# Antibody Fv substitutions against an ArnR1-like winged helix-turn-helix protein

The target was the ArnR1-like winged helix-turn-helix domain-containing protein from Thermocladium, possibly just one domain of it.

Target sequence: MRDSKKKRSRIEIIADILKYLDNNGCSRPTRMSTALNLSYDKLMDYVKELAAKGMIETNIEGICITSRGLQFLREYIRWSSFAKSFGIDI

Starting Fv, numbered sequentially along each chain: VH: EVKLEESGGGLVQPGGSMKLSCVASGFSALLYGMNWVRQSPEKGLDWVAEIEELAGKLVTHYAESVKGRFTISRDDSKNSVYLQMNNLRPEDTGIYYCTPFSGALDYWGQGTLVTVSA VL: DVVMTQTPLSLPVSLGDQASISCRSSQSLLSSNGNTRLHWFLQKPGQSPKLLIYKVSNRASGVPERFSGSGSGTDFTLKISRVEAEDLGVYFCSQKLVNLQTFGGGTKLEIK

Backbone model:
Amino acid sequence: MRDSKKKRSRIEIIADILKYLDNNGCSRPTRMSTALNLSYDKLMDYVKELAAKGMIETNIEGICITSRGLQFLREYIRWSSFAKSFGIDI
Amino acid sequence: EVKLEESGGGLVQPGGSMKLSCVASGFSALLYGMNWVRQSPEKGLDWVAEIEELAGKLVTHYAESVKGRFTISRDDSKNSVYLQMNNLRPEDTGIYYCTPFSGALDYWGQGTLVTVSA
Amino acid sequence: DVVMTQTPLSLPVSLGDQASISCRSSQSLLSSNGNTRLHWFLQKPGQSPKLLIYKVSNRASGVPERFSGSGSGTDFTLKISRVEAEDLGVYFCSQKLVNLQTFGGGTKLEIK
Repeated sequence: MRDSKKKRSRIEIIADILKYLDNNGCSRPTRMSTALNLSYDKLMDYVKELAAKGMIETNIEGICITSRGLQFLREYIRWSSFAKSFGIDI
Repeated sequence: EVKLEESGGGLVQPGGSMKLSCVASGFSALLYGMNWVRQSPEKGLDWVAEIEELAGKLVTHYAESVKGRFTISRDDSKNSVYLQMNNLRPEDTGIYYCTPFSGALDYWGQGTLVTVSA
Repeated sequence: DVVMTQTPLSLPVSLGDQASISCRSSQSLLSSNGNTRLHWFLQKPGQSPKLLIYKVSNRASGVPERFSGSGSGTDFTLKISRVEAEDLGVYFCSQKLVNLQTFGGGTKLEIK
């Protein structure tokens, strides 16, 4: 029986982070860690990277998605949907 | 060309049940959260339910007015989202849209009319 | 529940006028630099709603620059600098705080 629990790729994790922030607004790392199934340390590594790329920002309200992050998410969904139409999961 | 096609609406008596369907094409409903939103002349737009997958887990949320009566679900193989509506009330009358309803994706179907009347 | 109150309910204008629509929430939406999930939609007659402004002030793709959004906390405003015929219809604000979404009652923009 094939296990449906698979290790997520780096881009899938980035997309999950951005989806969470788009859906929930500015968020605290501890709630994100649980929801995204990431250790706190691993989440914060991604947060540093995404902040450096301007896709998120950190302020008094927590971790927040930016317009640049939303743009990335939109294009990721479009491309992944296109690939899936050929039977390719990304 | 993204398309969302709602169906399954119609006339039903109070206390009855109905199941709405939404078929997505041009994008995968698996990749983002999907919502049911309804509209009536008396109440305007009224969010009903949300289903999304995050980190491999399905998460659902419901408006308080429908909690316990409505169930949102999806079928990944058919790229479809459903709304099972039980114990229907006249207040549930309206046009039901399915939509990702987000800043990243703004697609709405044409809606399906649900009328709950004696 | 977060209640969203729109004013006015009906806004008659002449073409070329500036229009201003208010949306007030019953509790703070915790505004920060566009990450407050306050959105504006336009529904033209016979059509589904379409996104105009997301996260207070960000124009959706293809939305003209004459549309602008502003506000913070509980008070939000949509402005149209010069109303055109294609702008007529019903405007809704919406919010998503955590996993609870609600809409304003709508503002009908119509010709005098």

All structures and outcomes here were computed, and none was checked by experiment.

## Trial 1: heavy Ser28Asp

Heavy Ser28Asp, in CDR-H1, was computed to be favorable. The starting design had no reliable placement on the target. With Asp28, the loop lay against a target helix, touching Ile77, Ser80, Ser81 and Lys84. The new residue formed a main-chain hydrogen bond with Ile77, a hydrogen bond to Ser80 and a salt bridge with Lys84. A carboxylate suits a neighboring hydroxyl and amine, which probably helped anchor the loop. This variant became the reference, the design to beat.

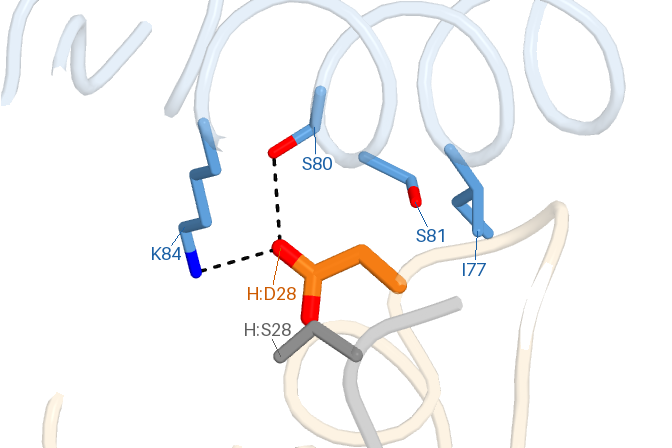
Heavy Ser28Asp with target Ile77, Ser80, Ser81 and Lys84; close-ups show the old side chain in gray, the new one in orange and target residues in blue. Dashes in these pictures mark polar contacts in a single prediction; a bond that most other predictions lack is treated as absent in the text.

## Trial 2: heavy Gly56Arg

The calculation strongly disfavored heavy Gly56Arg. Gly56, in CDR-H2, had no consistent contact with the target, and with arginine there the complex could not be placed reliably, so the contacts offered no explanation. The reference kept glycine.

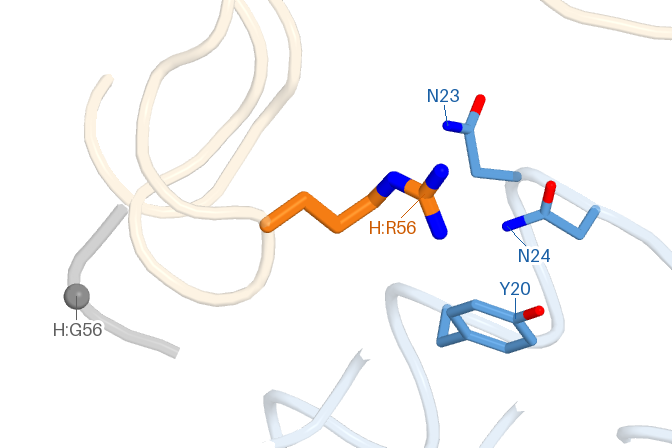
Heavy Gly56Arg laid onto the earlier design's pose, with target Tyr20, Asn23 and Asn24.

## Trial 3: light Arg37Gln

Light Arg37Gln, in CDR-L1, was predicted to be harmless but no improvement. Arg37 had hydrogen-bonded to the backbone of target Asn23 and rested against Asn23 and Asn24. Glutamine bonded to the backbones of Asp22 and Asn23, while heavy Ala104 lost its contacts with target Asp22 and Leu73. Both side chains can donate hydrogen bonds, so the charge seemed dispensable. Arg37 stayed.

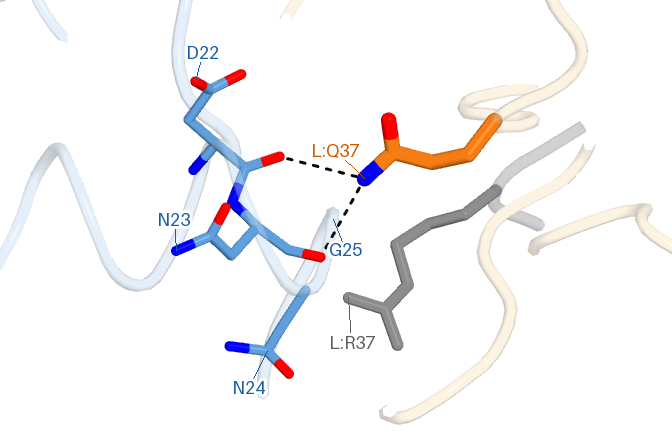
Light Arg37Gln beside target Asp22, Asn23, Asn24 and Gly25.

## Trial 4: heavy Glu52Trp

Heavy Glu52Trp gave a predicted gain. In CDR-H2, Glu52 had only grazed target Asn23, whereas tryptophan lay against both Lys19 and Asn23. Its broad ring plausibly offered a better surface for the lysine's hydrocarbon stem and the asparagine's flat amide. Light Arg37 also gained a bond to the target's Asp22 backbone, although heavy Leu105 and light Asn35 lost contacts. Trp52 joined the reference.

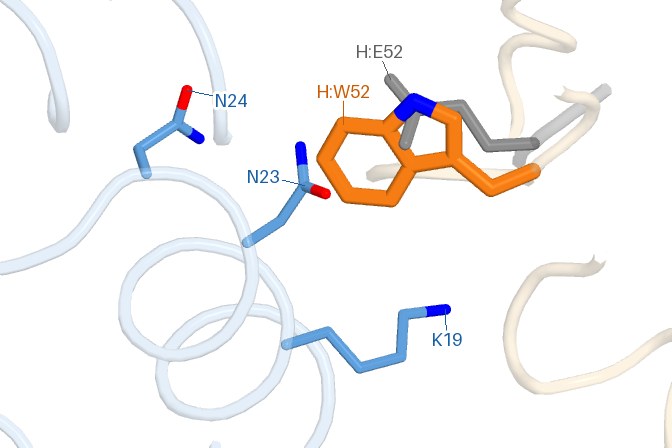
Heavy Glu52Trp with target Lys19, Asn23 and Asn24.

## Trial 5: heavy Ala55Lys

Heavy Ala55Lys was computed to be very unfavorable. Ala55, in CDR-H2, had hydrogen-bonded through its backbone to target Asp16 and nestled against Leu36. The lysine variant had no dependable binding position. A long, charged side chain may not have fitted where the loop came so close to the target, and it was dropped.

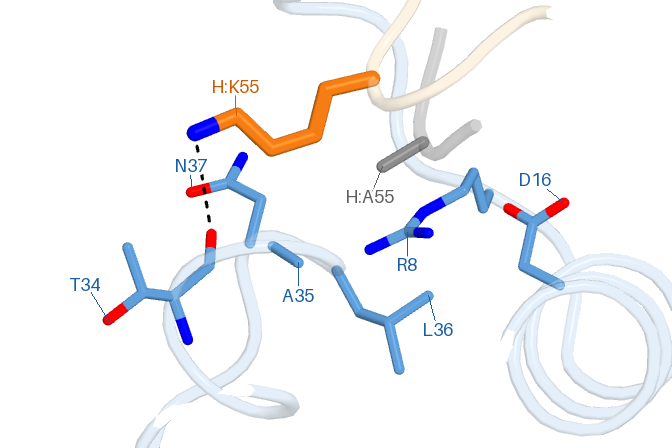
Heavy Ala55Lys near target Arg8, Asp16, Ala35 and Leu36.

## Trial 6: heavy Ala55Asn

Heavy Ala55Asn brought a large predicted loss. Alanine's contacts with target Asp16 and Leu36 again gave way to an uncertain placement. Asparagine is neutral, so charge alone could not explain both results. Both replacements were bigger and more polar than alanine, suggesting a tight, nonpolar spot. Ala55 remained.

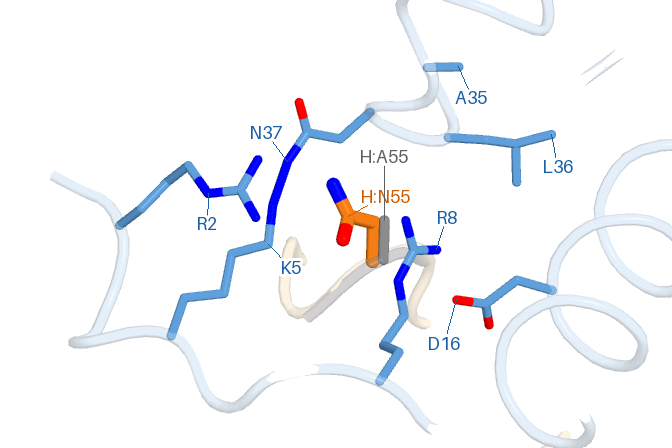
Heavy Ala55Asn near target Arg8, Asp16, Leu36 and Asn37.

## Trial 7: heavy Gly56Arg with Trp52 present

With heavy Gly56Arg, the design was predicted to bind more tightly. Where glycine had made no lasting contact, arginine formed a salt bridge with target Glu12, leaned on Arg8 and hydrogen-bonded to the backbones of Asp3, Lys6 and Lys7. These interactions apparently outweighed the nearby positive charge of target Arg2. Heavy Leu54 also reached target Lys19.

The only difference from trial 2 was heavy Trp52, which may have settled CDR-H2 so that arginine could reach the target's N-terminal loop. Arg56 was carried forward.

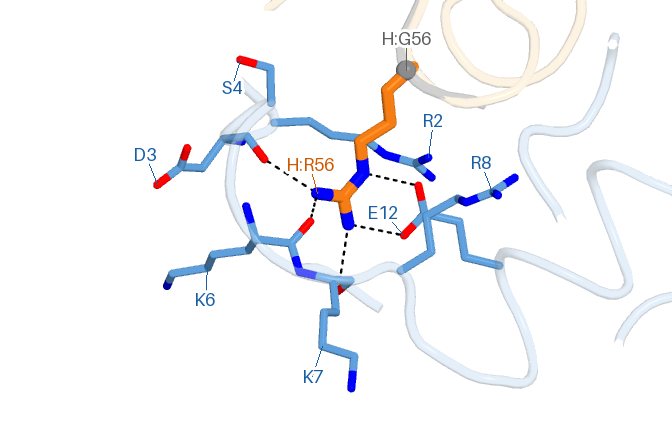
Heavy Gly56Arg with target Arg2, Asp3, Lys6, Lys7, Arg8 and Glu12.

## Trial 8: heavy Gly26Gln

Heavy Gly26Gln, in CDR-H1, made no clear difference to the prediction. Glycine's backbone had hydrogen-bonded to target Arg78, while glutamine merely brushed Ser81. Heavy Phe27 traded its contact with Arg78 for a backbone bond to Ser81, and light Ser32 and Asn33 picked up contacts. The changes seemed to cancel, and Gly26 was retained.

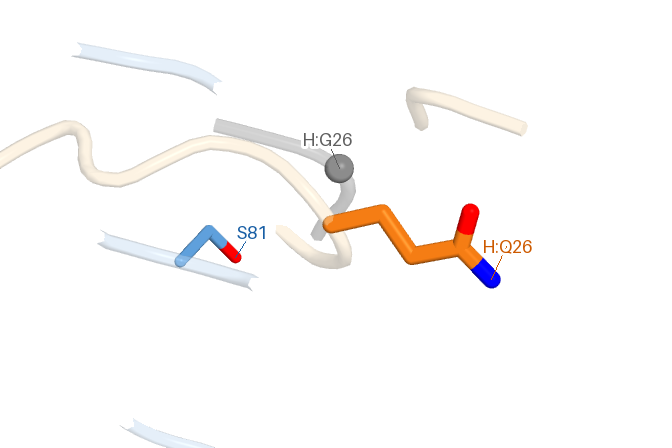
Heavy Gly26Gln beside target Ser81.

## Trial 9: heavy Leu54Asn

Heavy Leu54Asn was predicted to be very harmful. Leu54, in CDR-H2, had sat among target Asp16, Lys19, Tyr20, Ala35 and Leu36. Asparagine kept only faint contact with Asp16, Tyr20 and Leu36. Although similar in shape, its polar amide was probably a poor match for this largely nonpolar patch. The reference kept leucine.

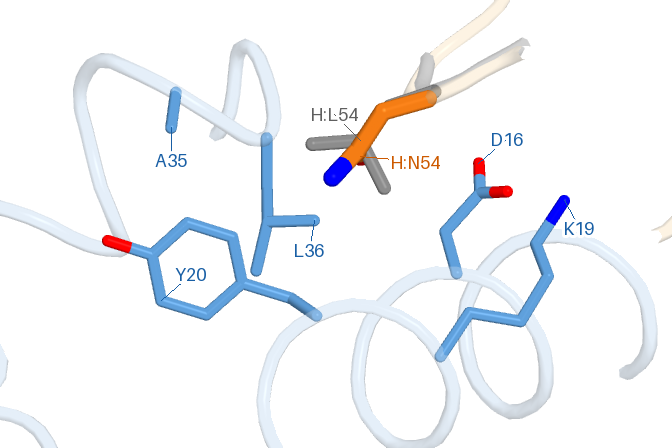
Heavy Leu54Asn with target Asp16, Lys19, Tyr20, Ala35 and Leu36.

## Trial 10: heavy Arg56Thr

The heavy Arg56Thr variant was predicted to bind far more weakly. Arginine had engaged target Glu12 and the N-terminal loop, but the threonine variant could not be positioned with confidence. Threonine lacks arginine's reach and charge. Since glycine had been workable here, its branched shape may also have strained CDR-H2. Arg56 stayed.

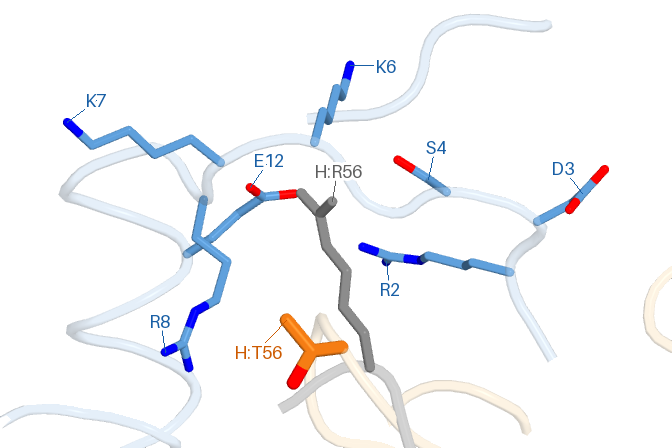
Heavy Arg56Thr with target Asp3, Lys6, Lys7, Arg8 and Glu12.

## Trial 11: heavy Phe27Leu

Heavy Phe27Leu was computed to be neutral. Phe27, in CDR-H1, had covered target Ile77 and Arg78, and leucine kept only Ile77. Elsewhere, heavy Phe101 gained contact with target Asn23 and heavy Leu54 lost Lys19. A nonaromatic hydrophobic side chain appeared sufficient, but the reference was unchanged.

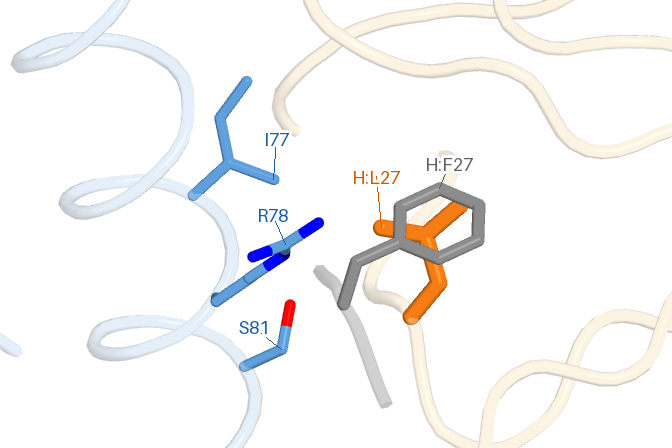
Heavy Phe27Leu with target Ile77, Arg78 and Ser81.

## Trial 12: light Ser32Val

The calculation neither favored nor disfavored light Ser32Val. Serine, in CDR-L1, had hydrogen-bonded to target Arg31, whereas valine had no hydroxyl and no persistent contact. That bond probably contributed little. Valine was not adopted.

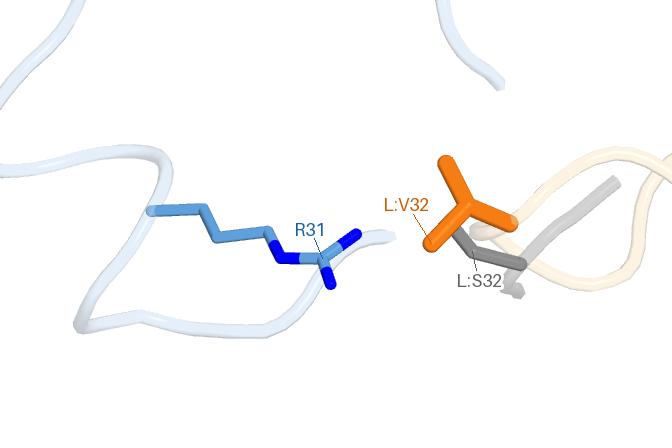
Light Ser32Val near target Arg31.

## Trial 13: light Asn33Thr

Light Asn33Thr produced no appreciable predicted change. Asn33 had skimmed target Arg28, and threonine skimmed Glu57 instead, consistent with this part of CDR-L1 lying at the interface's rim. Heavy Phe27 also lost contact with target Arg78. Asn33 was kept.

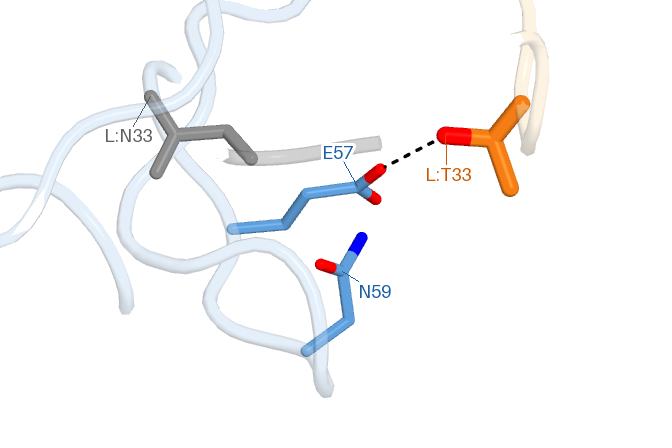
Light Asn33Thr with target Glu57 and Asn59, the old binder laid onto the new pose.

## Trial 14: heavy Gly103Ser

Heavy Gly103Ser, in CDR-H3, was predicted to be helpful. Glycine had made only slight contact with target Asp22 and Leu70. Serine hydrogen-bonded to Asp22, a natural pairing of small donor and carboxylate that probably drove the gain. Heavy Tyr32 also gained a bond to the target's Lys19 backbone, and heavy Phe101 met Asn23. Heavy Asp28 and Leu54 drew away from target Lys84 and Ala35, respectively. Ser103 entered the reference.

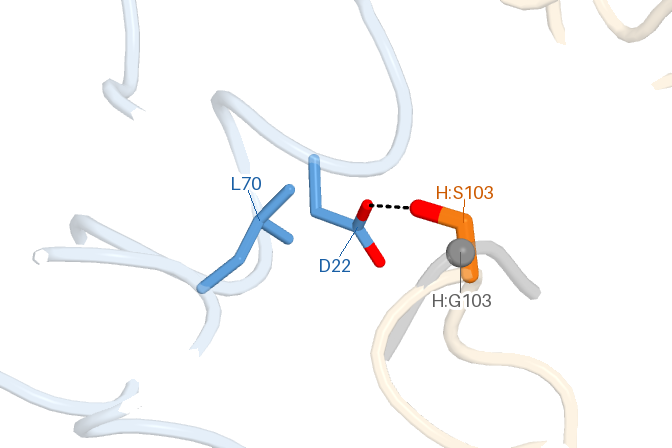
Heavy Gly103Ser with target Asp22 and Leu70.

## Trial 15: heavy Tyr32Asn

Heavy Tyr32Asn was computed to be unfavorable. Tyr32, in CDR-H1, had lain against target Lys19, Leu73 and Ile77 while hydrogen-bonding to Asp22 and the Lys19 backbone. Asparagine retained only the Ile77 contact and was presumably too short to reach the rest. It was discarded.

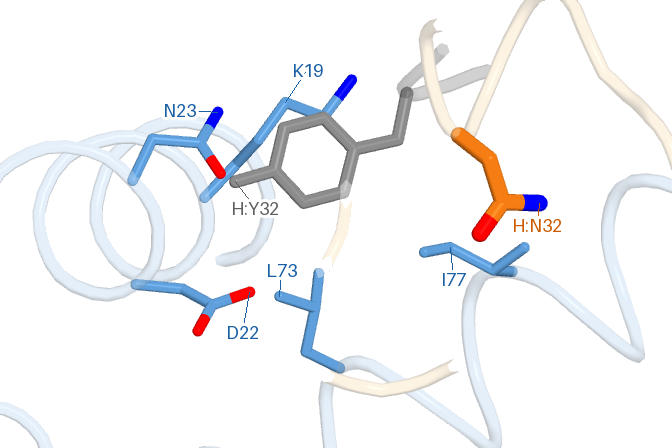
Heavy Tyr32Asn with target Lys19, Asp22, Asn23, Leu73 and Ile77.

## Trial 16: heavy Tyr32His

The calculation disfavored heavy Tyr32His. Histidine's ring preserved contact with target Lys19, Leu73 and Ile77, but the hydrogen bonds to Asp22 and Lys19 disappeared. Both replacements at this position lost those bonds, suggesting that tyrosine's far-reaching hydroxyl mattered and a ring alone was insufficient. Tyr32 remained.

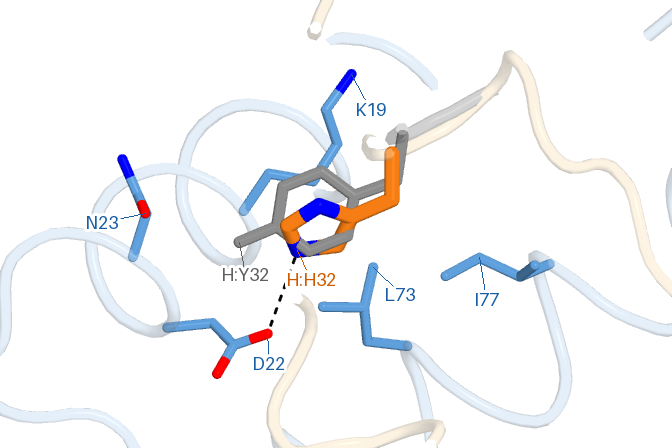
Heavy Tyr32His with target Lys19, Asp22, Asn23, Leu73 and Ile77.

## Trial 17: heavy Leu30Phe

Heavy Leu30Phe caused a large predicted loss. Leu30, in CDR-H1, had made no regular target contact, and phenylalanine reached Met1. Meanwhile, heavy Asp28 lost its hydrogen bonds to target Ile77 and Ser80, gaining a backbone bond to Ser81 instead, and heavy Phe27 lost Arg78. The bulkier ring probably shifted the loop off its anchor. Leu30 was retained.

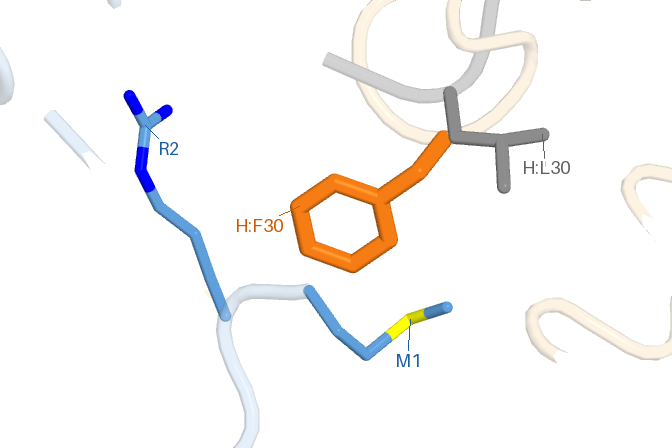
Heavy Leu30Phe with target Met1 and Arg2.

## The resulting design

The best design was the reference from trial 14, carrying heavy Ser28Asp, Glu52Trp, Gly56Arg and Gly103Ser, with the light chain unchanged. It was strongly favored over the start, and its interface was predicted with confidence.

Final Fv: VH: EVKLEESGGGLVQPGGSMKLSCVASGFDALLYGMNWVRQSPEKGLDWVAEIWELARKLVTHYAESVKGRFTISRDDSKNSVYLQMNNLRPEDTGIYYCTPFSSALDYWGQGTLVTVSA VL: DVVMTQTPLSLPVSLGDQASISCRSSQSLLSSNGNTRLHWFLQKPGQSPKLLIYKVSNRASGVPERFSGSGSGTDFTLKISRVEAEDLGVYFCSQKLVNLQTFGGGTKLEIK

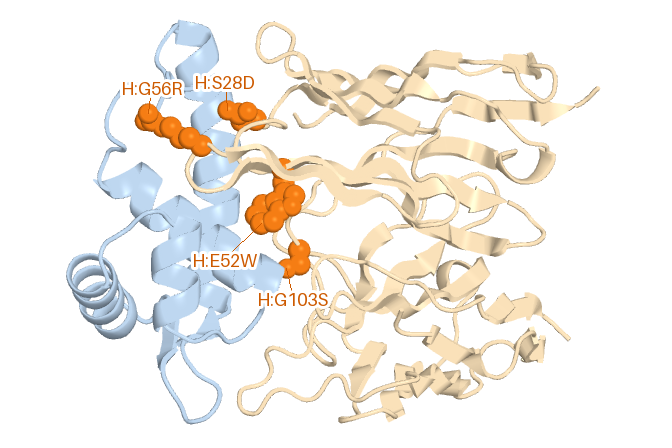
The final complex, with the target pale blue, the binder pale orange and side chains that differ from the start as orange spheres.

## What this target wants from a binder

The predictions favored an interface carried mainly by the heavy chain. In CDR-H1, they favored aspartate at 28, which ended up bonded to target Ile77 and Ser80 without its early Lys84 salt bridge. Tyrosine at 32 combined nonpolar contact with hydrogen bonds to target Lys19 and Asp22, and either phenylalanine or leucine at 27 served against Ile77.

In CDR-H2, the calculation preferred tryptophan at 52 against target Asn23, hydrophobic leucine at 54 by Tyr20 and Leu36, and small alanine at 55. Arginine at 56, reaching target Glu12 and the N-terminal loop, helped only once Trp52 was present. In CDR-H3, a small hydrogen-bond donor at 103 suited target Asp22.

The substitutions tried at light 32, 33 and 37 and heavy 26 mattered little. The predictions argued against a polar side chain at heavy 54, larger polar ones at 55, threonine at 56, shorter replacements for Tyr32 and aromatic bulk at 30.